Mutations in a minibinder designed against RimM

The starting design is a 69-residue minibinder that lays a helix and a strand against the ribosome maturation factor RimM from Eubacteriales. All structures and effects described here are computed, not measured.

Target sequence: MRRYSMPELLECGRIINTHGVRGEVKIDPWCDSPVLFEQLPCLYIDGTAYSITQSRPHKGFVLCKLEGIDSPDQAMTLKNKVVYLDRDQVELEDGAYFIADIIGFSVYDTRTEQIIGTLEEVRPSPASDLYCIATPRGQVLIPAVPAFVHRVDFENRRLELNTIPGMLPDEN

Starting design: QPRLRRRGGTRPIARMRVIRRSPDDPRVDIELYDEDGELLHVARIDREHLDRFIDAWKEAFPDIEIVRE

Here is the predicted structure of the unmutated complex.
């Protein structure tokens, strides 16, 4: 980037405790893939970048050693803080995406071969997320499962669905 | 957003009402409710696609209660 180059920071977890005598922090990750943390060069906490010298998964959490944080007392000062990643320093696996990146995508339905609306919101749930699609005739809720979601097209900023006849408001 | 699975807001879908229109109408009305009993969504599905529709919602919400009327 150029003129006002500032990192686009995304929330990726919360420090819930300290770990060990060397000042590691224990992070509750806010993503479906804990391997995300393995590629991060740093975390941002209260706007300050902390280099990650080591990270590893631990019982559904992530343990990180942060440069400059070398004791439990120092690590404790970071407890309960939200940690952020720099979006530009992350490469996601094929098919993975951040929810923030797809809000506002146009929604194309393969069955009707039409753009039906815009992805307005994603509602998280334990089993599956719900896509909330704004259409000219009202909102449509679609669970994010393979039965309904064909693909996410980032190049065209487009969510492609396979709807069942009757699901769209104008079919009634 | 790489996001809080624990965000506040909408509760899981807990109940689907399947409402018959008339014996001769090939369509059924669907109402979807959260755990607090709030109606979140409605749809109208051809009867021939009803099983596929229900199966997809059960895949997303395995504990969903299906109430046929």
């Amino acid at each position: 980037m150029r003129r006002y180059s500032m990192p686009e920071l995304l929330e990726c977890g919360r420090i819930i405790n300290t770990h060990g005598v060397r000042g590691e922090v224990k992070i509750d990750p806010w993503c479906d893939s804990p391997v995300l943390f393995e590629q991060l060069p740093c975390l941002y906490i209260d706007g300050t970048a902390y280099s990650i010298t080591q990270s590893r998964p631990h019982k559904g959490f992530v343990l990180c050693k942060l440069e400059g944080i070398d004791s439990p007392d120092q690590a404790m000062t970071l407890k309960n803080k939200v940690v952020y990643l720099d979006r530009d320093q992350v490469e996601l696996e094929d098919g993975a995406y951040f929810i923030a990146d797809i809000i506002g995508f146009s929604v194309y339905d393969t069955r009707t071969e039409q753009i039906i609306g815009t992805l307005e919101e994603v509602r998280p749930s334990p089993a599956s997320d719900l896509y909330c699609i704004a259409t000219p005739r009202g909102q449509v809720l679609i669970p994010a499962v393979p039965a309904f979601v064909h693909r996410v097209d980032f190049e065209n900023r487009r969510l492609e669905l396979n709807t069942i006849p009757g699901m769209l408001p104008d079919e009634n | 957003q790489p996001r809080l699975r624990r965000r506040g807001g909408t509760r899981p879908i807990a109940r689907m009402r399947v409402i018959r229109r008339s014996p001769d109408d090939p369509r059924v009305d669907i109402e979807l409710y959260d755990e607090d009993g709030e109606l979140l969504h409605v749809a109208r599905i051809d009867r021939e696609h009803l099983d596929r529709f229900i199966d997809a919602w059960k895949e997303a919400f395995p504990d969903i209660e299906i109430v046929r009327e």

The binder's helix sets Phe53 against target Ile164 and Met167, and Trp57 against target Leu130, Leu141 and Pro143. On the strand, His41 lies on target Val140 and Leu141, while Arg5, in the N-terminal loop, forms a salt bridge with target Asp32.

Aspartate in place of His41 is predicted to improve binding. The new side chain leaves target Val140 but stays against Leu141 and hydrogen-bonds to its backbone, and the binder's N-terminus gains contacts too. A small polar group may suit this exposed backbone better than a ring does. The mutation is kept.

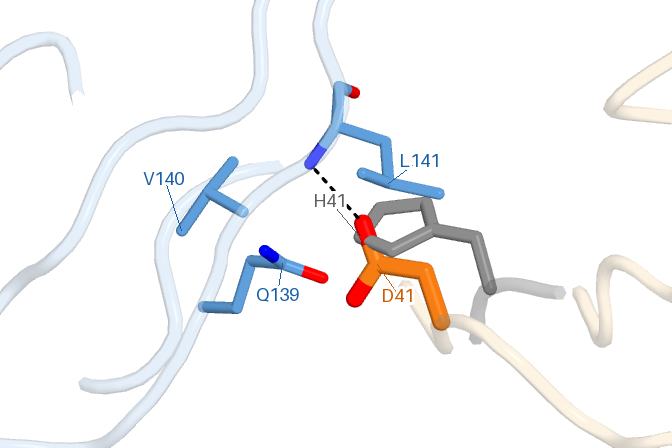
Aspartate (orange) in place of His41 (gray), with target Gln139, Val140 and Leu141 (blue). Throughout, dashed lines are the polar contacts of just the one model drawn; the discussion ignores those that don't recur across predictions.

With leucine in place of His49 and glycine in place of Ala56, the binder is expected to associate more readily than the best design so far. Leucine covers target Ile164 and Pro165 as histidine did, and plausibly matches their nonpolar surface better. Glycine only grazes target Phe148, which Trp57 now reaches. Both mutations are kept, although their contributions cannot be separated.

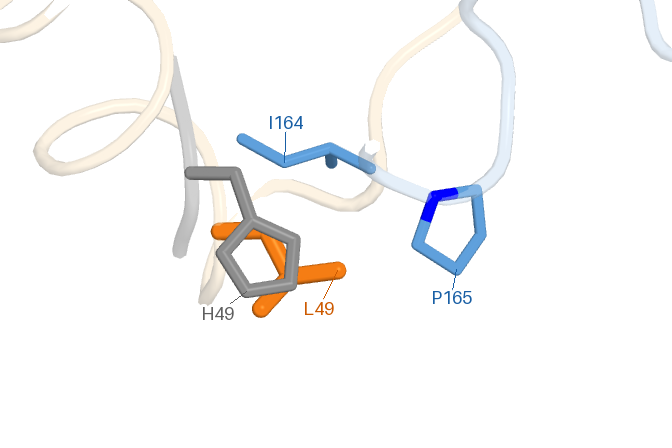
Leucine in place of His49, with target Ile164 and Pro165.

Should asparagine be put in place of Arg5 and threonine in place of Asp41, predicted recognition continues essentially unaltered. Asn5 retains a backbone hydrogen bond with target Trp30 but gives up arginine's packing. Thr41 rests on target Leu141 without the aspartate's hydrogen bond, so that bond appears dispensable. Neither mutation is kept.

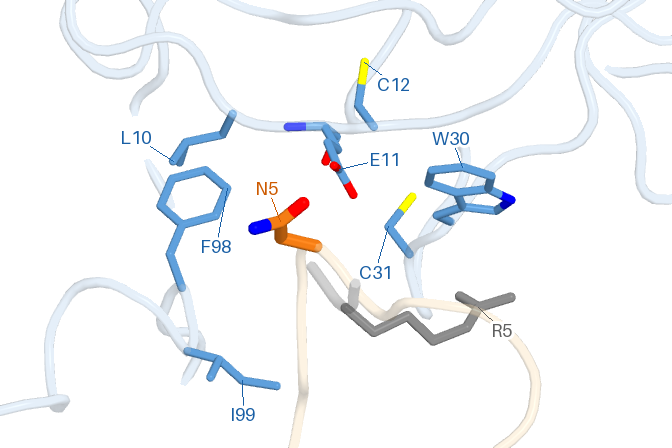
Asparagine in place of Arg5, with target residues including Trp30, Cys31 and Phe98.

Lysine in place of Arg3, with arginine in place of Leu4, has no expected effect on affinity. The salt bridges from Arg3 to target Asp32 and Asp129 disappear, as does the packing of Leu4 on a hydrophobic patch including target Leu10 and Phe98, and the pose shifts. These contacts seem to contribute little, and the best design so far stands.

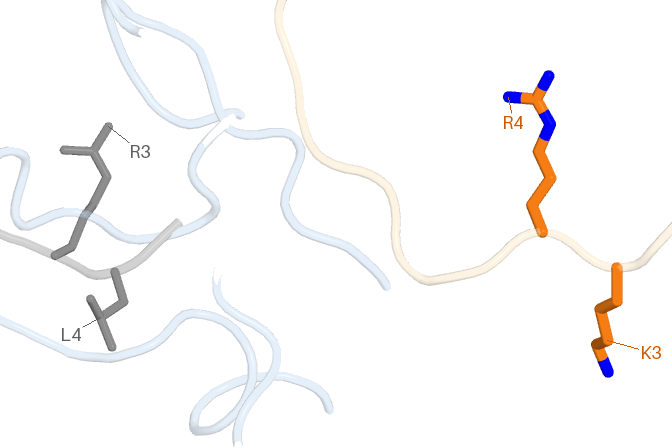
Lysine and arginine in place of Arg3 and Leu4, with the old binder overlaid on the new pose and no target residue near enough to draw.

Tyrosine in place of Leu49, with valine in place of Ala60, makes a far poorer predicted binder. The original residues lie against target Ile164 and Pro165, and Pro143, respectively, whereas the mutant cannot be placed reliably. Either larger side chain might crowd the interface, and valine is also less favorable in a helix. The pair is discarded.

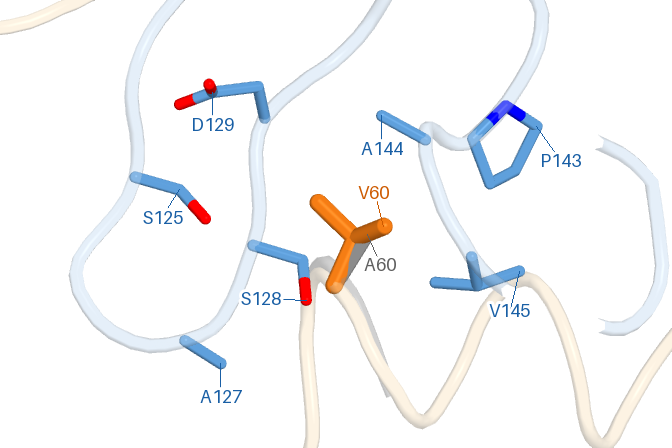
Valine in place of Ala60, with target residues including Ser125, Ala127 and Pro143.

Aspartate in place of Leu40, together with tryptophan in place of Phe53, is predicted to impair binding severely. No dependable pose remains, and both are dropped. A charge where leucine met target Leu141 could be costly, as could a larger ring against target Ile164 and Met167.

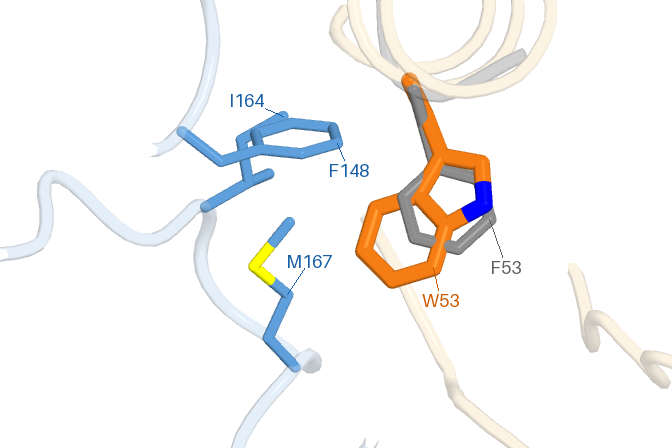
Tryptophan in place of Phe53, with target Phe148, Ile164 and Met167.

A mutant with arginine in place of Gln1 and lysine in place of Arg7 is expected to associate about as readily as the best design so far, and is set aside. Position 1 loses a marginal contact with target Asp32, and Lys7 merely brushes target Trp30, on which arginine rested. Neither contact appears important.

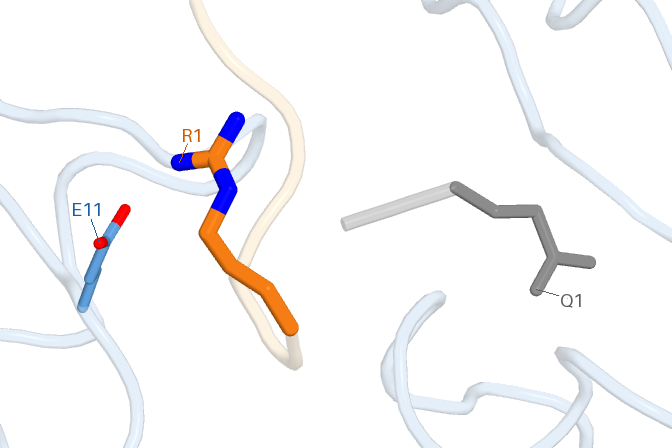
Arginine in place of Gln1, near target Glu11, with the old binder overlaid on the new pose.

Should lysine be put in place of Arg3 and valine in place of Phe61, predicted recognition improves. Lys3 again holds no lasting contact. Val61 sits on target Pro126, whereas phenylalanine lay on Ser125 and Leu130. Binder Ala60 leaves target Pro143 and hydrogen-bonds through its backbone to target Ser125, while Arg11 does likewise with target Arg123. The smaller residue at 61 may let the helix end settle against this target loop, but it is not tested alone. Both mutations are carried forward.

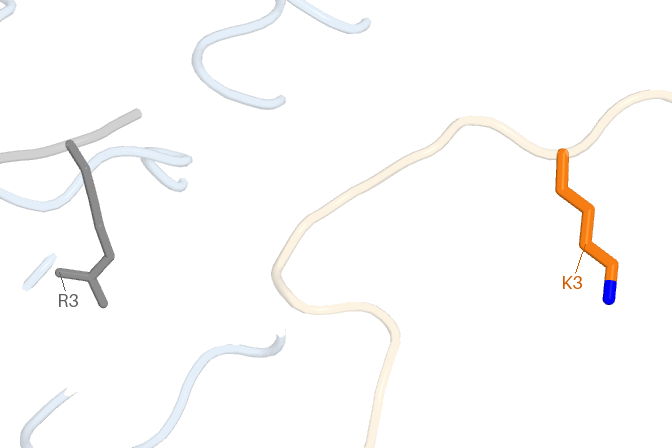
Lysine in place of Arg3, with the old binder overlaid on the new pose and no target residue near enough to draw.

For asparagine in place of Arg5, now alone, no change in affinity is expected. A glancing contact with target Trp30 becomes a backbone hydrogen bond, which needs no particular side chain. Arg5 stays.

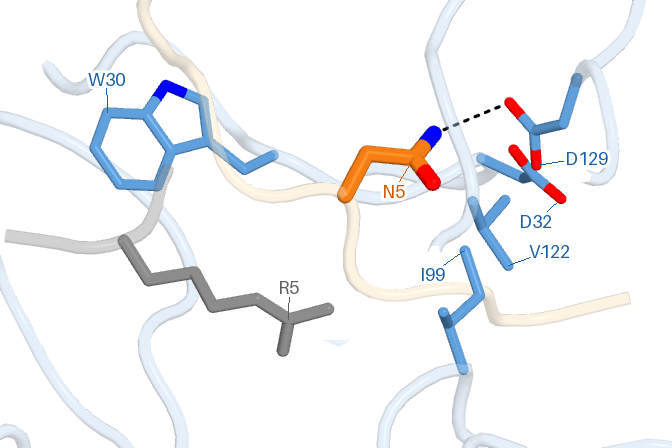
Asparagine in place of Arg5, with target residues including Trp30 and Asp32 and the old binder overlaid on the new pose.

Relative to the best design so far, isoleucine in place of Leu49 and arginine in place of Ala60 give a much poorer predicted binder, with no trustworthy pose. The backbone of Ala60 bonds to target Ser125 and Ala127, a close approach that may leave no room for arginine. Isoleucine could also fit target Ile164 and Pro165 less well. Neither is kept.

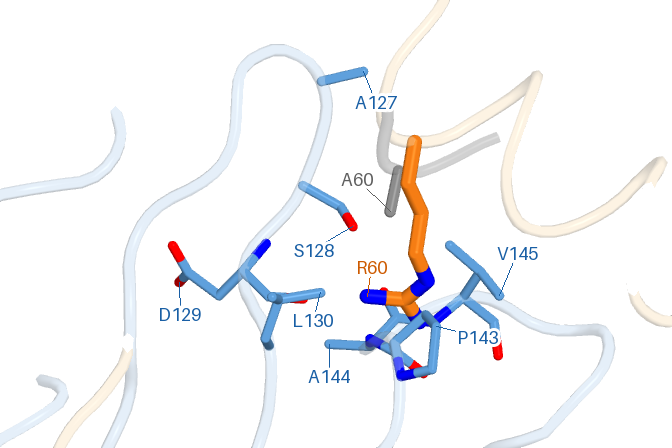
Arginine in place of Ala60, overlaid on the earlier pose, with target residues including Ala127 and Pro143.

Valine in place of Leu40, with glutamate in place of Arg52, leaves predicted binding about where it was. Valine barely reaches target Leu141, on which leucine packed, and glutamate leans on target Ile164 as arginine did. The pair is not adopted.

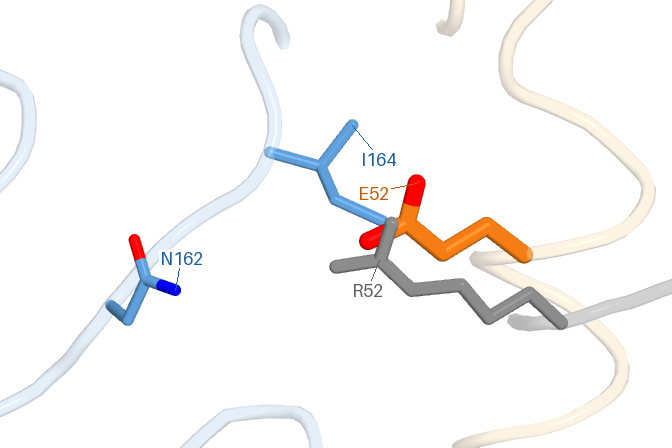
Glutamate in place of Arg52, with target Asn162 and Ile164.

With alanine in place of Arg6 and leucine in place of Trp57, the binder is expected to associate far less readily, and its pose becomes uncertain. Arg6 only skims target Trp30, whereas Trp57 spans target Leu130, Leu141 and Pro143. Loss of the broad indole ring is the likelier cause, though the pairing leaves this unproven. Both are discarded.

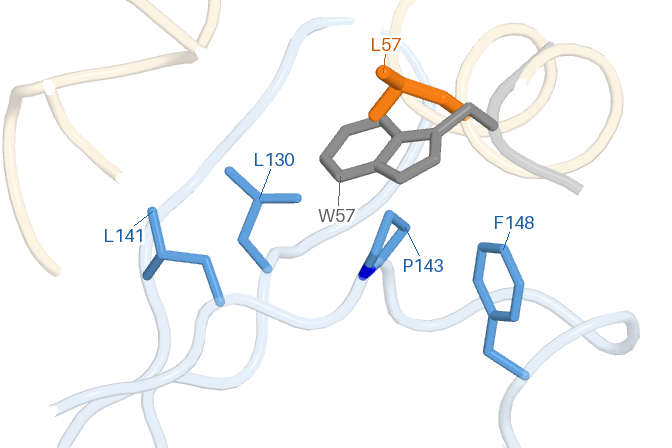
Leucine in place of Trp57, with target Leu130, Leu141, Pro143 and Phe148.

Should phenylalanine be put in place of Leu40, predicted recognition deteriorates. The ring lies on target Arg123 instead of Leu141, and binder Phe53 loses contact with target Ile164. The ring may be too bulky for the space leucine occupies, so Leu40 stays.

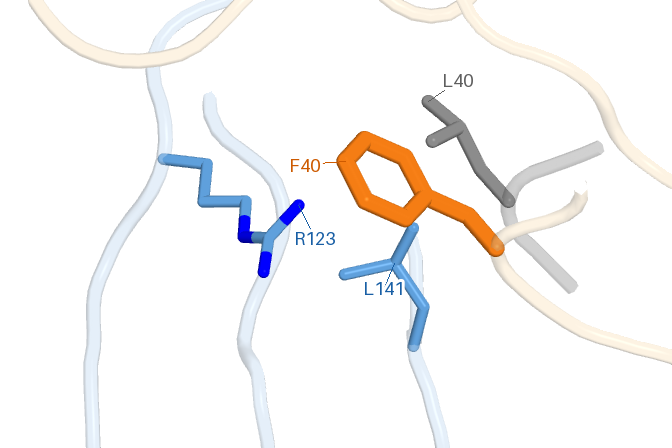
Phenylalanine in place of Leu40, with target Arg123 and Leu141.

Asparagine in place of Arg5, combined with glutamate in place of Arg52, has no appreciable predicted effect on affinity. Asn5 hydrogen-bonds to the backbone of target Glu11 and Trp30, binder Arg6 and Arg7 gain salt bridges to target Asp32 and Glu11, and Glu52 stays on target Ile164. The added contacts bring no evident benefit, and the mutant is set aside.

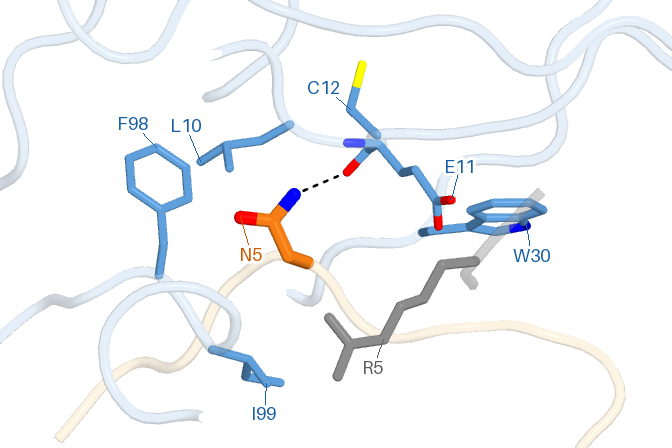
Asparagine in place of Arg5, with target residues including Glu11, Trp30 and Phe98 and the old binder overlaid on the new pose.

Valine in place of Leu40, on its own, gives an equivalent predicted binder and is not kept. It scarcely touches target Leu141, and binder Phe53 again loses target Ile164. That loss alone is therefore unlikely to explain the phenylalanine result, and this site seems to tolerate a smaller side chain better than a larger one.

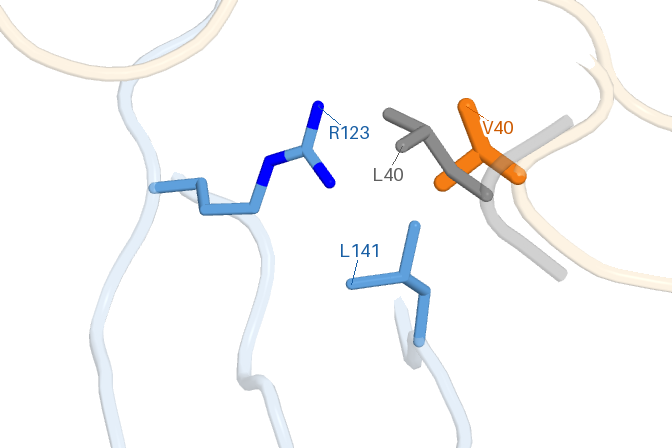
Valine in place of Leu40, with target Arg123 and Leu141.

Glutamate in place of Arg52, on its own, is not predicted to move binding, and Arg52 stays. Both residues lie on target Ile164, presumably through their methylene groups, which would explain why reversing the charge matters so little.

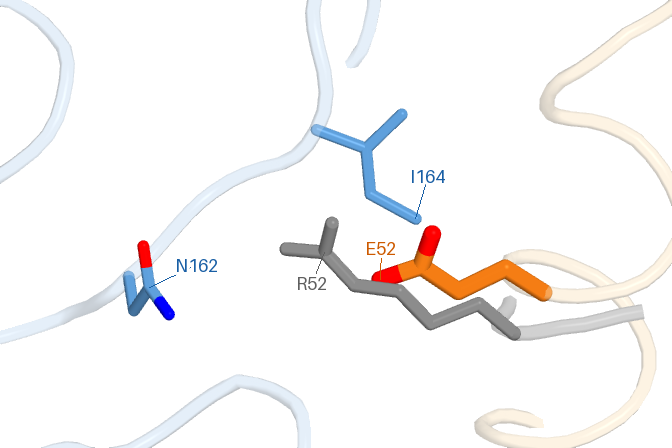
Glutamate in place of Arg52, with target Asn162 and Ile164.

The best design overall carries Lys3, Asp41, Leu49, Gly56 and Val61. It is predicted to bind far better than the start, and its interface is modelled with confidence.

Final design: QPKLRRRGGTRPIARMRVIRRSPDDPRVDIELYDEDGELLDVARIDRELLDRFIDGWKEAVPDIEIVRE

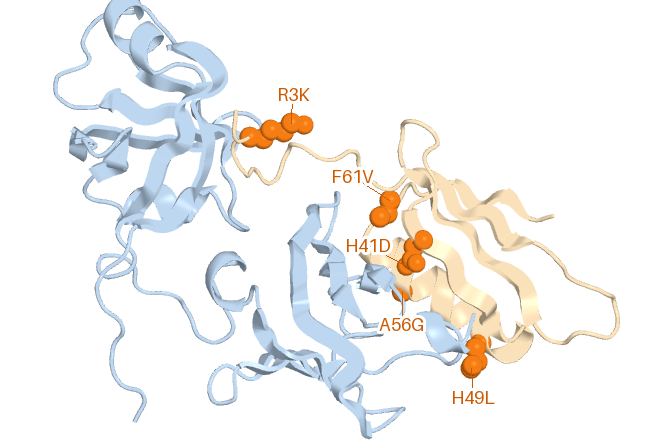
The final complex, with the target pale blue, the binder pale orange and side chains that differ from the start as orange spheres.

The predictions favor a binder that covers the target's hydrophobic surface with well-fitted nonpolar side chains: Trp57 on target Leu130, Leu141 and Pro143, Phe53 on target Ile164 and Met167, and Leu49 on target Ile164 and Pro165. They also favor compact residues at 56, 60 and 61, with the helix end close to the target's Ser125 to Ala127 loop, although the evidence for all these helix positions comes from contacts and paired mutations. Beside target Leu141, the preference is for a small polar residue at 41 and leucine or valine at 40. Either charge serves at 52, and extra N-terminal contacts offer little. The predictions disfavor phenylalanine at 40 and, less certainly, a charge at 40, tyrosine or isoleucine at 49, a larger residue at 53 or 60, and a smaller one at 57.